# Mutating a nanobody against a beetle ATRX-like protein

An aspartate at the end of a short acidic run sits where the framework, CDR2 and CDR3 of the starting nanobody all meet the target. That target is transcriptional regulator ATRX-like isoform X2 from Dendroctonus ponderosae, possibly just one domain of it. All structures and binding effects here are computed, not measured in a lab.

Target: MIGANNRFVHLLLKVLICKNCYHFNTSGEFKKDEDGSELYCRWCGQGGQVLCCSSCEFVFCKRCIKNNFGVKKFKEIRNSDDWSCFRCHPEQLSSLRASCAEFMEYYRTELAYKMIRLFL

Starting nanobody: QVQLQESGGGLVQAGGSLRLSCAASGNLRGVKAMGWYRQAPGKEREFVASIRRSGITHYADSVKGRFTISRDNAKNTVYLQMNSLKPEDTAVYYCAVRLREYWGGGNGYGYWGQGTQVTVSS

Computed backbone of the complex, before any changes:
Amino acid sequence: MIGANNRFVHLLLKVLICKNCYHFNTSGEFKKDEDGSELYCRWCGQGGQVLCCSSCEFVFCKRCIKNNFGVKKFKEIRNSDDWSCFRCHPEQLSSLRASCAEFMEYYRTELAYKMIRLFL
Amino acid sequence: QVQLQESGGGLVQAGGSLRLSCAASGNLRGVKAMGWYRQAPGKEREFVASIRRSGITHYADSVKGRFTISRDNAKNTVYLQMNSLKPEDTAVYYCAVRLREYWGGGNGYGYWGQGTQVTVSS
Repeated sequence: MIGANNRFVHLLLKVLICKNCYHFNTSGEFKKDEDGSELYCRWCGQGGQVLCCSSCEFVFCKRCIKNNFGVKKFKEIRNSDDWSCFRCHPEQLSSLRASCAEFMEYYRTELAYKMIRLFL
Repeated sequence: QVQLQESGGGLVQAGGSLRLSCAASGNLRGVKAMGWYRQAPGKEREFVASIRRSGITHYADSVKGRFTISRDNAKNTVYLQMNSLKPEDTAVYYCAVRLREYWGGGNGYGYWGQGTQVTVSS
């Protein structure tokens, strides 16, 4: 299940995202600079102020980090000497992934009830 | 502020070797990577090699297999070992620092050294 009620599942991060973020991530077009870093936030596909993963080519924008984890977490990441991102250390996403799974199970259940009612 | 001190340039015969060094000092908190660019007379500056804090390296296709970038984390110094040098490697070589926080869509240019001349005679 990939999306419901304009909420979609990020193909890599397995968290809930918007339609535009989903279209970016399904495009398969992830432009990189000369040293192999991606140019745009891997969460949302937008520019703006980004932070680089210390372990891989991904970058993540300030807005996505603050909106999903809060300002305190963003400051912790920015102030650390090294940061391994949500791909490299996906345990950082466990709460968001759990919420995504709960939402998709609810939607799947609602769709099943709708189908049953149509045949009754 | 980051200060970069380059060394190791010079004149060398084709087929020879040369080792460049770049020592970084100042506030290094936001540094993602260090690397080298070069600019030959009449040409645009081009990427040569980079190394991240983690040790991940990238090379331009023109230097793969001949150049090796390495890092001494204790000294905040990056080295470029250039082997099997060719006349087309003649250029001013610039050390550069890439920042890990920057405006997306561009590159994280950061700070640049003064450049060191490498001349490869045939």

Numbering is sequential along each chain rather than by an antibody scheme. Residues belong to the binder unless labelled as the target's. Each variant is built on, and compared with, the working design, meaning the best so far.

## R98→T + L99→F

In CDR3, R98 forms salt bridges with target D33 and D35, while L99 grazes target C52. The predicted verdict is inconsequential. T98 only brushes target D35 and F99 finds no steady partner, so the arginine's salt bridges may be worth less than they look.

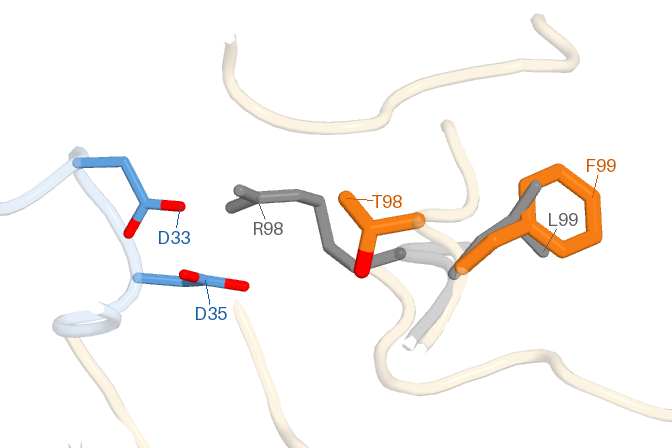
R98→T + L99→F near target D33 and D35, with old side chains in gray, new ones in orange and target residues in blue. Dashes in these pictures mark polar contacts in a single prediction; some don't hold up in repeat predictions, and the text doesn't count them.

## I56→V

I56 in CDR2 makes glancing contact with target S55. Trimming it leaves predicted affinity about the same. Valine has no steady contact, and there was probably little to lose.

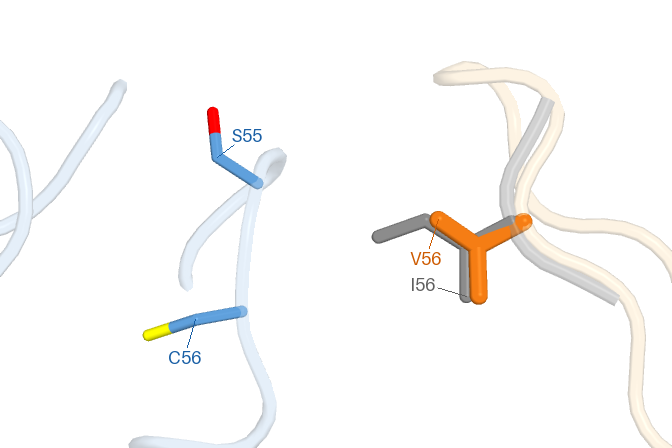
I56→V beside target S55 and C56.

## S54→L

The binder's S54, also in CDR2, lightly touches the target's S54. With leucine introduced, modelled affinity holds steady. L54 rests against that serine and R53 gains a salt bridge to target D82, but a polar loop likely offers leucine little hydrophobic burial.

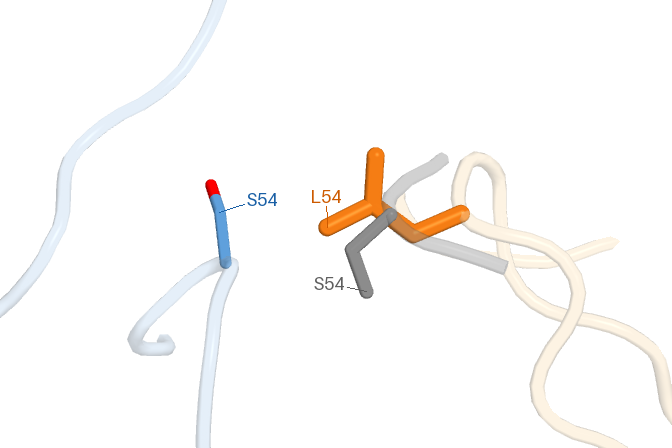
Binder S54→L next to target S54.

## W103→G

W103 in CDR3 lies against target G48. Removing its side chain scores as inconsequential in the prediction. Glycine skims target G48 and Q49, E101 lets go of target Q49, and Y37 loses its hydrogen bond to target E34. Apparently the big ring is no anchor.

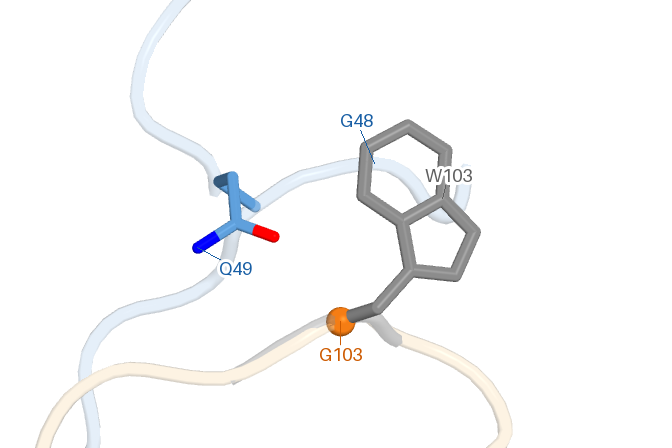
W103→G with target G48 and Q49.

## A33→H + R100→T

A33 in CDR1 has no steady contact. R100 in CDR3 pairs backbone to backbone with target C52 and hydrogen-bonds to the main chain of target I77, R78 and S80. Together, these mutations leave predicted affinity essentially unchanged.

H33 grazes target S37 and C52, and T100 keeps only the backbone pairing. Y109 newly leans on target D35, so gains and losses may cancel.

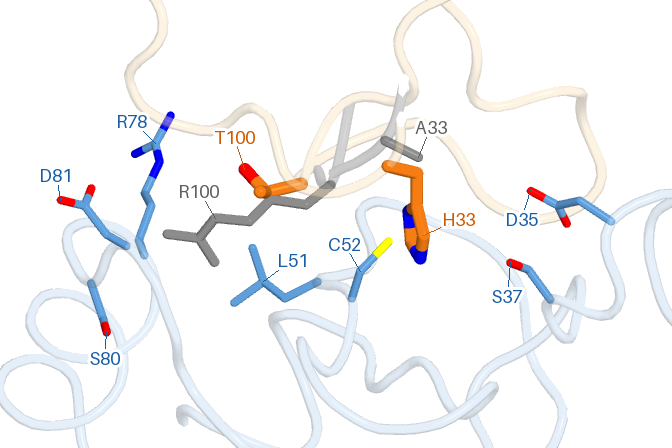
A33→H + R100→T among target S37, C52, R78 and S80.

## R100→G + G104→S

R100 again starts with its bonds to target C52, I77, R78 and S80, while G104 in CDR3 pairs with the backbone of target G48. With both replaced, computed affinity holds steady.

G100 retains only the bond to target C52. S104 adds a hydrogen bond to the target G48 backbone and nestles against target G47 and V50. Either both mutations are minor or they offset each other.

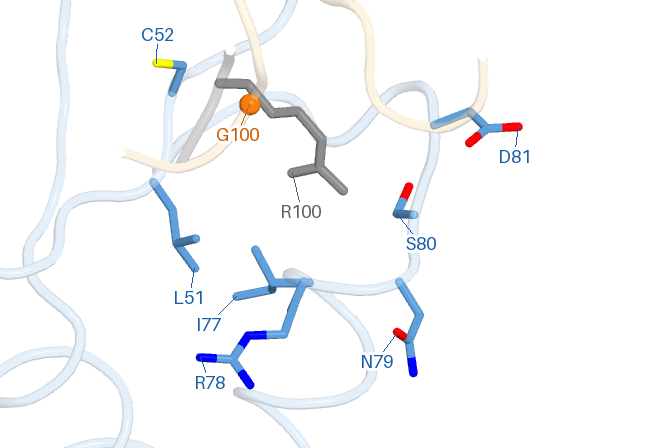
R100→G beside target C52, I77, R78 and S80.

## G104→L

Here G104, backbone-paired with target G48, changes alone. The modelled effect is negligible. Leucine keeps the pairing and reaches target Y40 and G47, while G105 loses its backbone bond to target L39. The added bulk seems to fit without paying off. Nothing is carried forward yet.

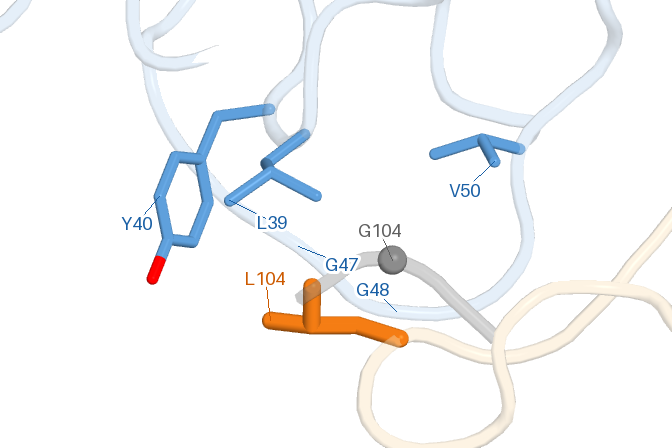
G104→L among target L39, Y40, G47 and G48.

## G104→S

The same glycine, with its backbone bond to target G48, now becomes serine. This raises predicted affinity, and the variant becomes the working design.

S104 contacts target G47 and V50 and adds a hydrogen bond to the target G48 backbone. Farther off, R29 meets target N79 and R53 bridges to target D82. Leucine also gave up the G105 bond lost here, but offered no hydroxyl, which may be the difference. In hindsight, R100→G may have masked this benefit.

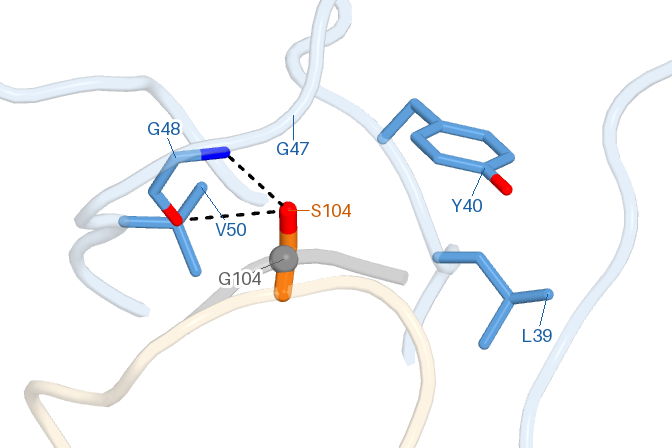
G104→S among target G47, G48 and V50.

## R98→K + Y102→I

R98 bridges to target D33 and D35. Y102 in CDR3 pairs with the backbone of target V50 and lies against target V50 and C52. With both mutations in, predicted affinity falls, so neither is kept.

K98 preserves the salt bridges and adds a hydrogen bond to target S37, I102 keeps the tyrosine's partners, and R52 loses a bond to the target D35 backbone. These contacts don't clearly explain the drop.

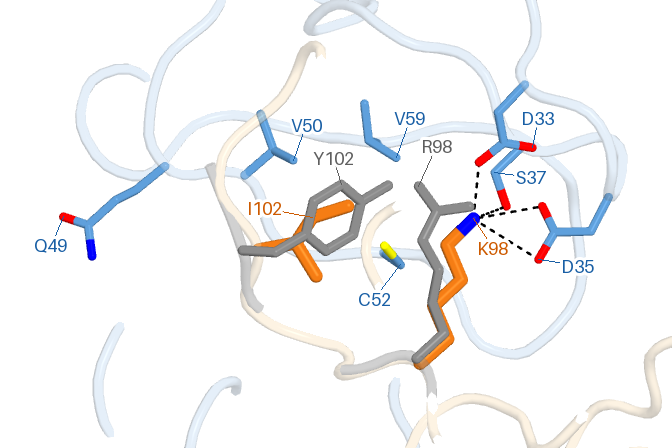
R98→K + Y102→I with target D33, D35, S37, V50 and C52.

## R29→Y + R52→K

R29 in CDR1 touches target N79 and bonds to its backbone. R52 in CDR2 hydrogen-bonds to target S37 and the backbone of target D35 and C56. The computed verdict is detrimental, and the pair is dropped.

Y29 barely reaches target D81, and K52 keeps only the bond to target C56. Lysine's single amine probably cannot span what arginine's broad guanidinium does, though either mutation could be responsible.

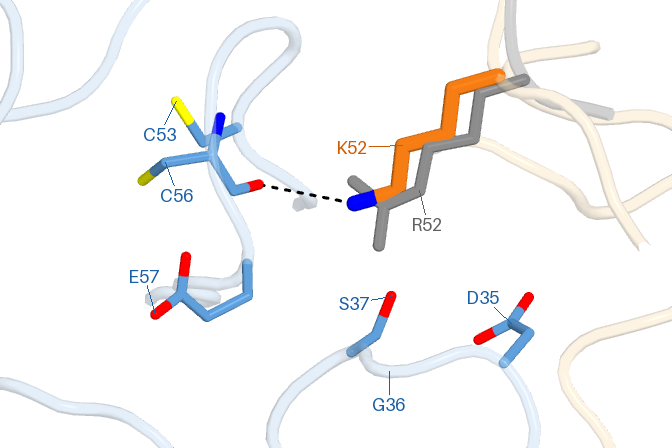
R52→K near target D35, S37 and C56.

## R100→K + E101→G

R100 bonds to target C52, I77, R78 and S80. Its neighbor E101 lies across target Q49 and L51 and forms a salt bridge with target R78. Changing both lowers predicted affinity sharply, so the working design stays.

K100 holds on to target C52 and S80, while G101 merely skims target V50 and L51. Since harsher replacements of R100 were tolerated in earlier pairs, I suspect E101→G, which removes packing and charge and may loosen the loop. It is never tested alone.

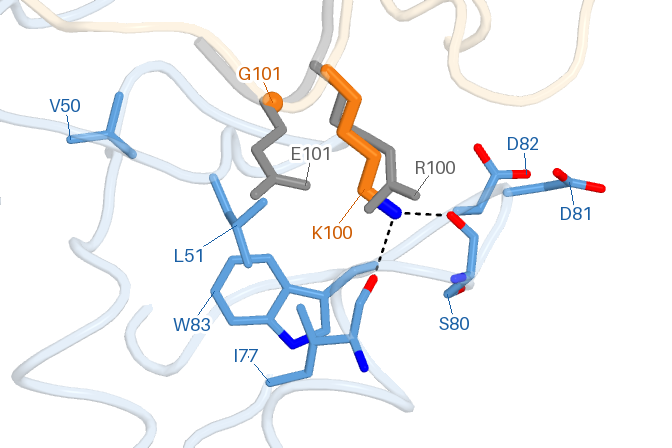
R100→K + E101→G with target V50, L51, I77 and S80.

## R98→N

R98 still rests on target D35 and bridges to target D33 and D35. With asparagine there, modelled affinity rises, giving a new working design.

N98 itself has no steady contact. Instead, Y109 hydrogen-bonds to target E34, F47 regains contact with target D35, and R52 trades the backbone of target D35 for that of target C53. Perhaps removing the bulky arginine lets its neighbors settle, although threonine, paired with L99→F in the starting design, brought no such gain.

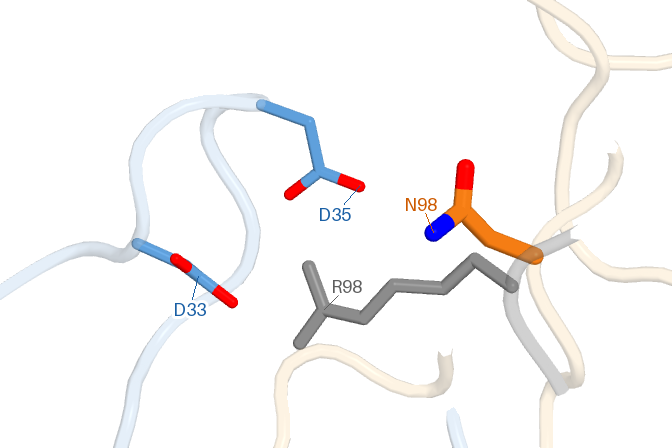
R98→N near target D33 and D35.

## S54→T + Y102→I

Binder S54 now hydrogen-bonds to the backbone of target S54, and Y102 sits on target V50 and C52. The prediction is strongly detrimental, and both mutations are discarded.

T54 and I102 keep those contacts, while Y37 loses target E34 and R53 loses the target D81 backbone. Position 54 accepted leucine earlier, so suspicion falls on Y102→I. A beta-branched side chain may cover this strand less well than a flat ring.

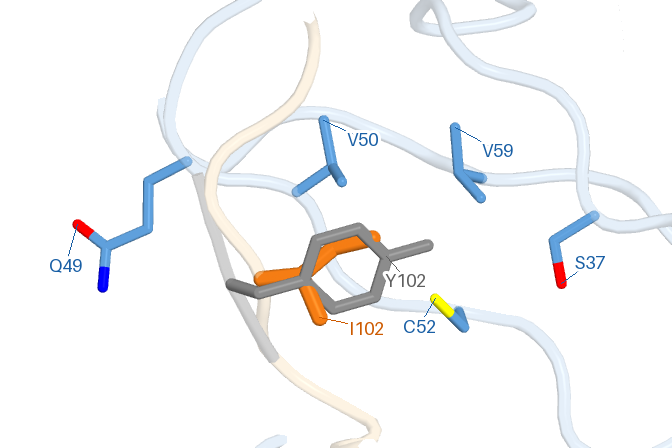
Y102→I over target V50 and C52.

## Y109→W

Y109 in CDR3 hydrogen-bonds to target E34. This mutation alone cuts predicted affinity steeply and is not kept. Tryptophan rests on target D35 without the hydrogen bond, and N98 picks up a bond to that aspartate. The acidic loop seems to prefer tyrosine's hydroxyl to a larger, greasier ring.

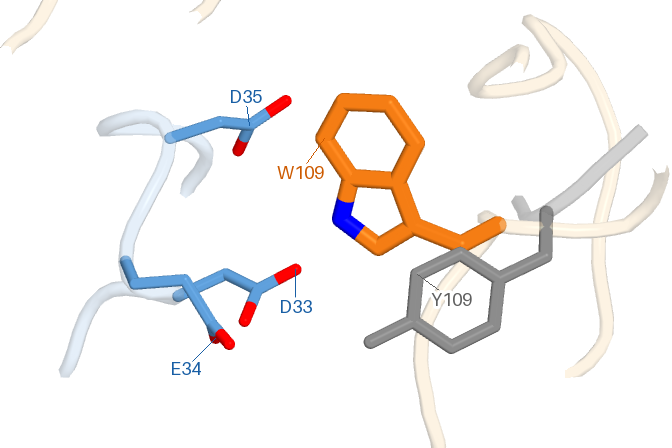
Y109→W beside target D33, E34 and D35.

## K32→L + Y102→I

K32 in CDR1 bridges to target D35, hydrogen-bonds to target S37 and touches target C52. Y102 covers target V50 and C52. With both replaced, computed affinity falls a long way, so the working design stands.

L32 keeps only target C52. I102 retains the tyrosine's partners, but E101 slips off target Q49. Losing a charge beside the acidic loop could hurt, and Y102→I again appears in a weaker variant.

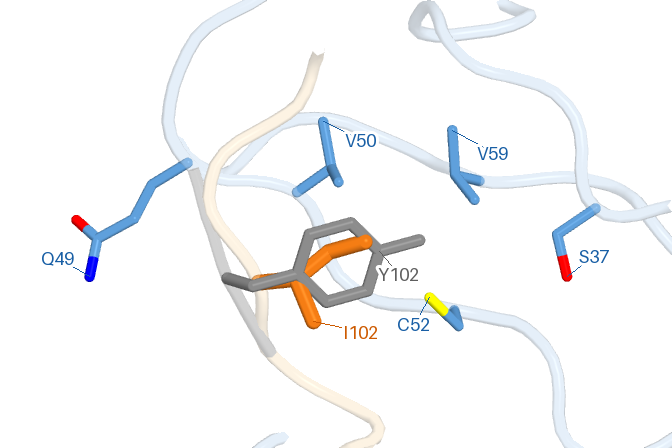
Y102→I near target Q49, V50 and C52.

## K32→L + N98→K

K32 starts with the same contacts to target D35, S37 and C52, while N98 has no steady partner. The predicted verdict is beneficial, and this becomes the working design.

L32 sits on target C52, and K98 bridges to target D33 and D35 and hydrogen-bonds to target S37. Y109 shifts its hydrogen bond from target E34 to D35. In effect, position 98 takes over the polar job of position 32, which may avoid crowding two positive charges together. The mutations share the credit. Each fared badly alongside Y102→I, which further implicates the isoleucine.

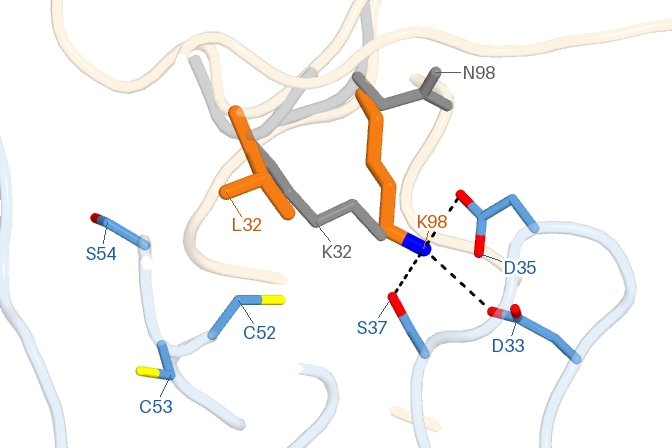
K32→L + N98→K with target D33, D35, S37 and C52.

## What this target wants from a binder

That last variant is the best overall. It carries K32→L + R98→K + G104→S relative to the start, with far better predicted binding and a confidently modelled interface.

Final nanobody: QVQLQESGGGLVQAGGSLRLSCAASGNLRGVLAMGWYRQAPGKEREFVASIRRSGITHYADSVKGRFTISRDNAKNTVYLQMNSLKPEDTAVYYCAVKLREYWSGGNGYGYWGQGTQVTVSS

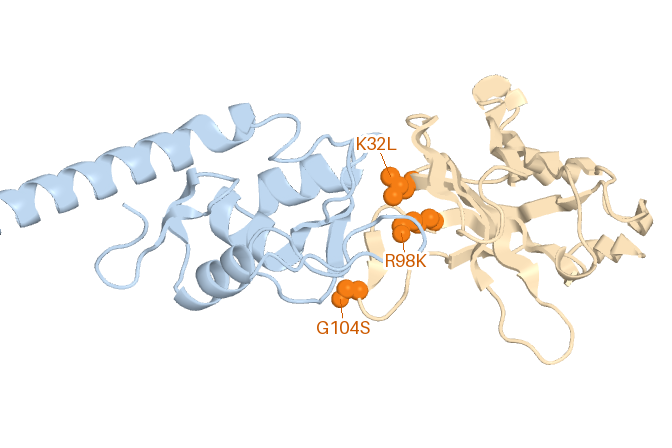
The final complex, with the target in pale blue, the binder in pale orange and side chains that differ from the start as orange spheres.

Along the target stretch from G48 to C52, the predictions favor CDR3 backbone pairing through positions 100, 102 and 104. They support a small hydroxyl side chain at 104 and, less directly, tyrosine at 102 and glutamate at 101 facing target R78. R100 reaches the backbone around target I77 to S80, but looks more replaceable.

At the acidic loop, they favor lysine at 98 together with leucine at 32, plus tyrosine at 109. F47, R52 and H58 line the same region, while R29 and R53 meet target D81 and D82. More positive charge is not automatically better, as R98→N shows.

The models argue against tryptophan at 109 and, with the caveat that these come only in pairs, against isoleucine at 102, glycine at 101 and R29→Y + R52→K. The changes tried at 56 and 103, and extra hydrophobic bulk at 54 or 104, make little predicted difference.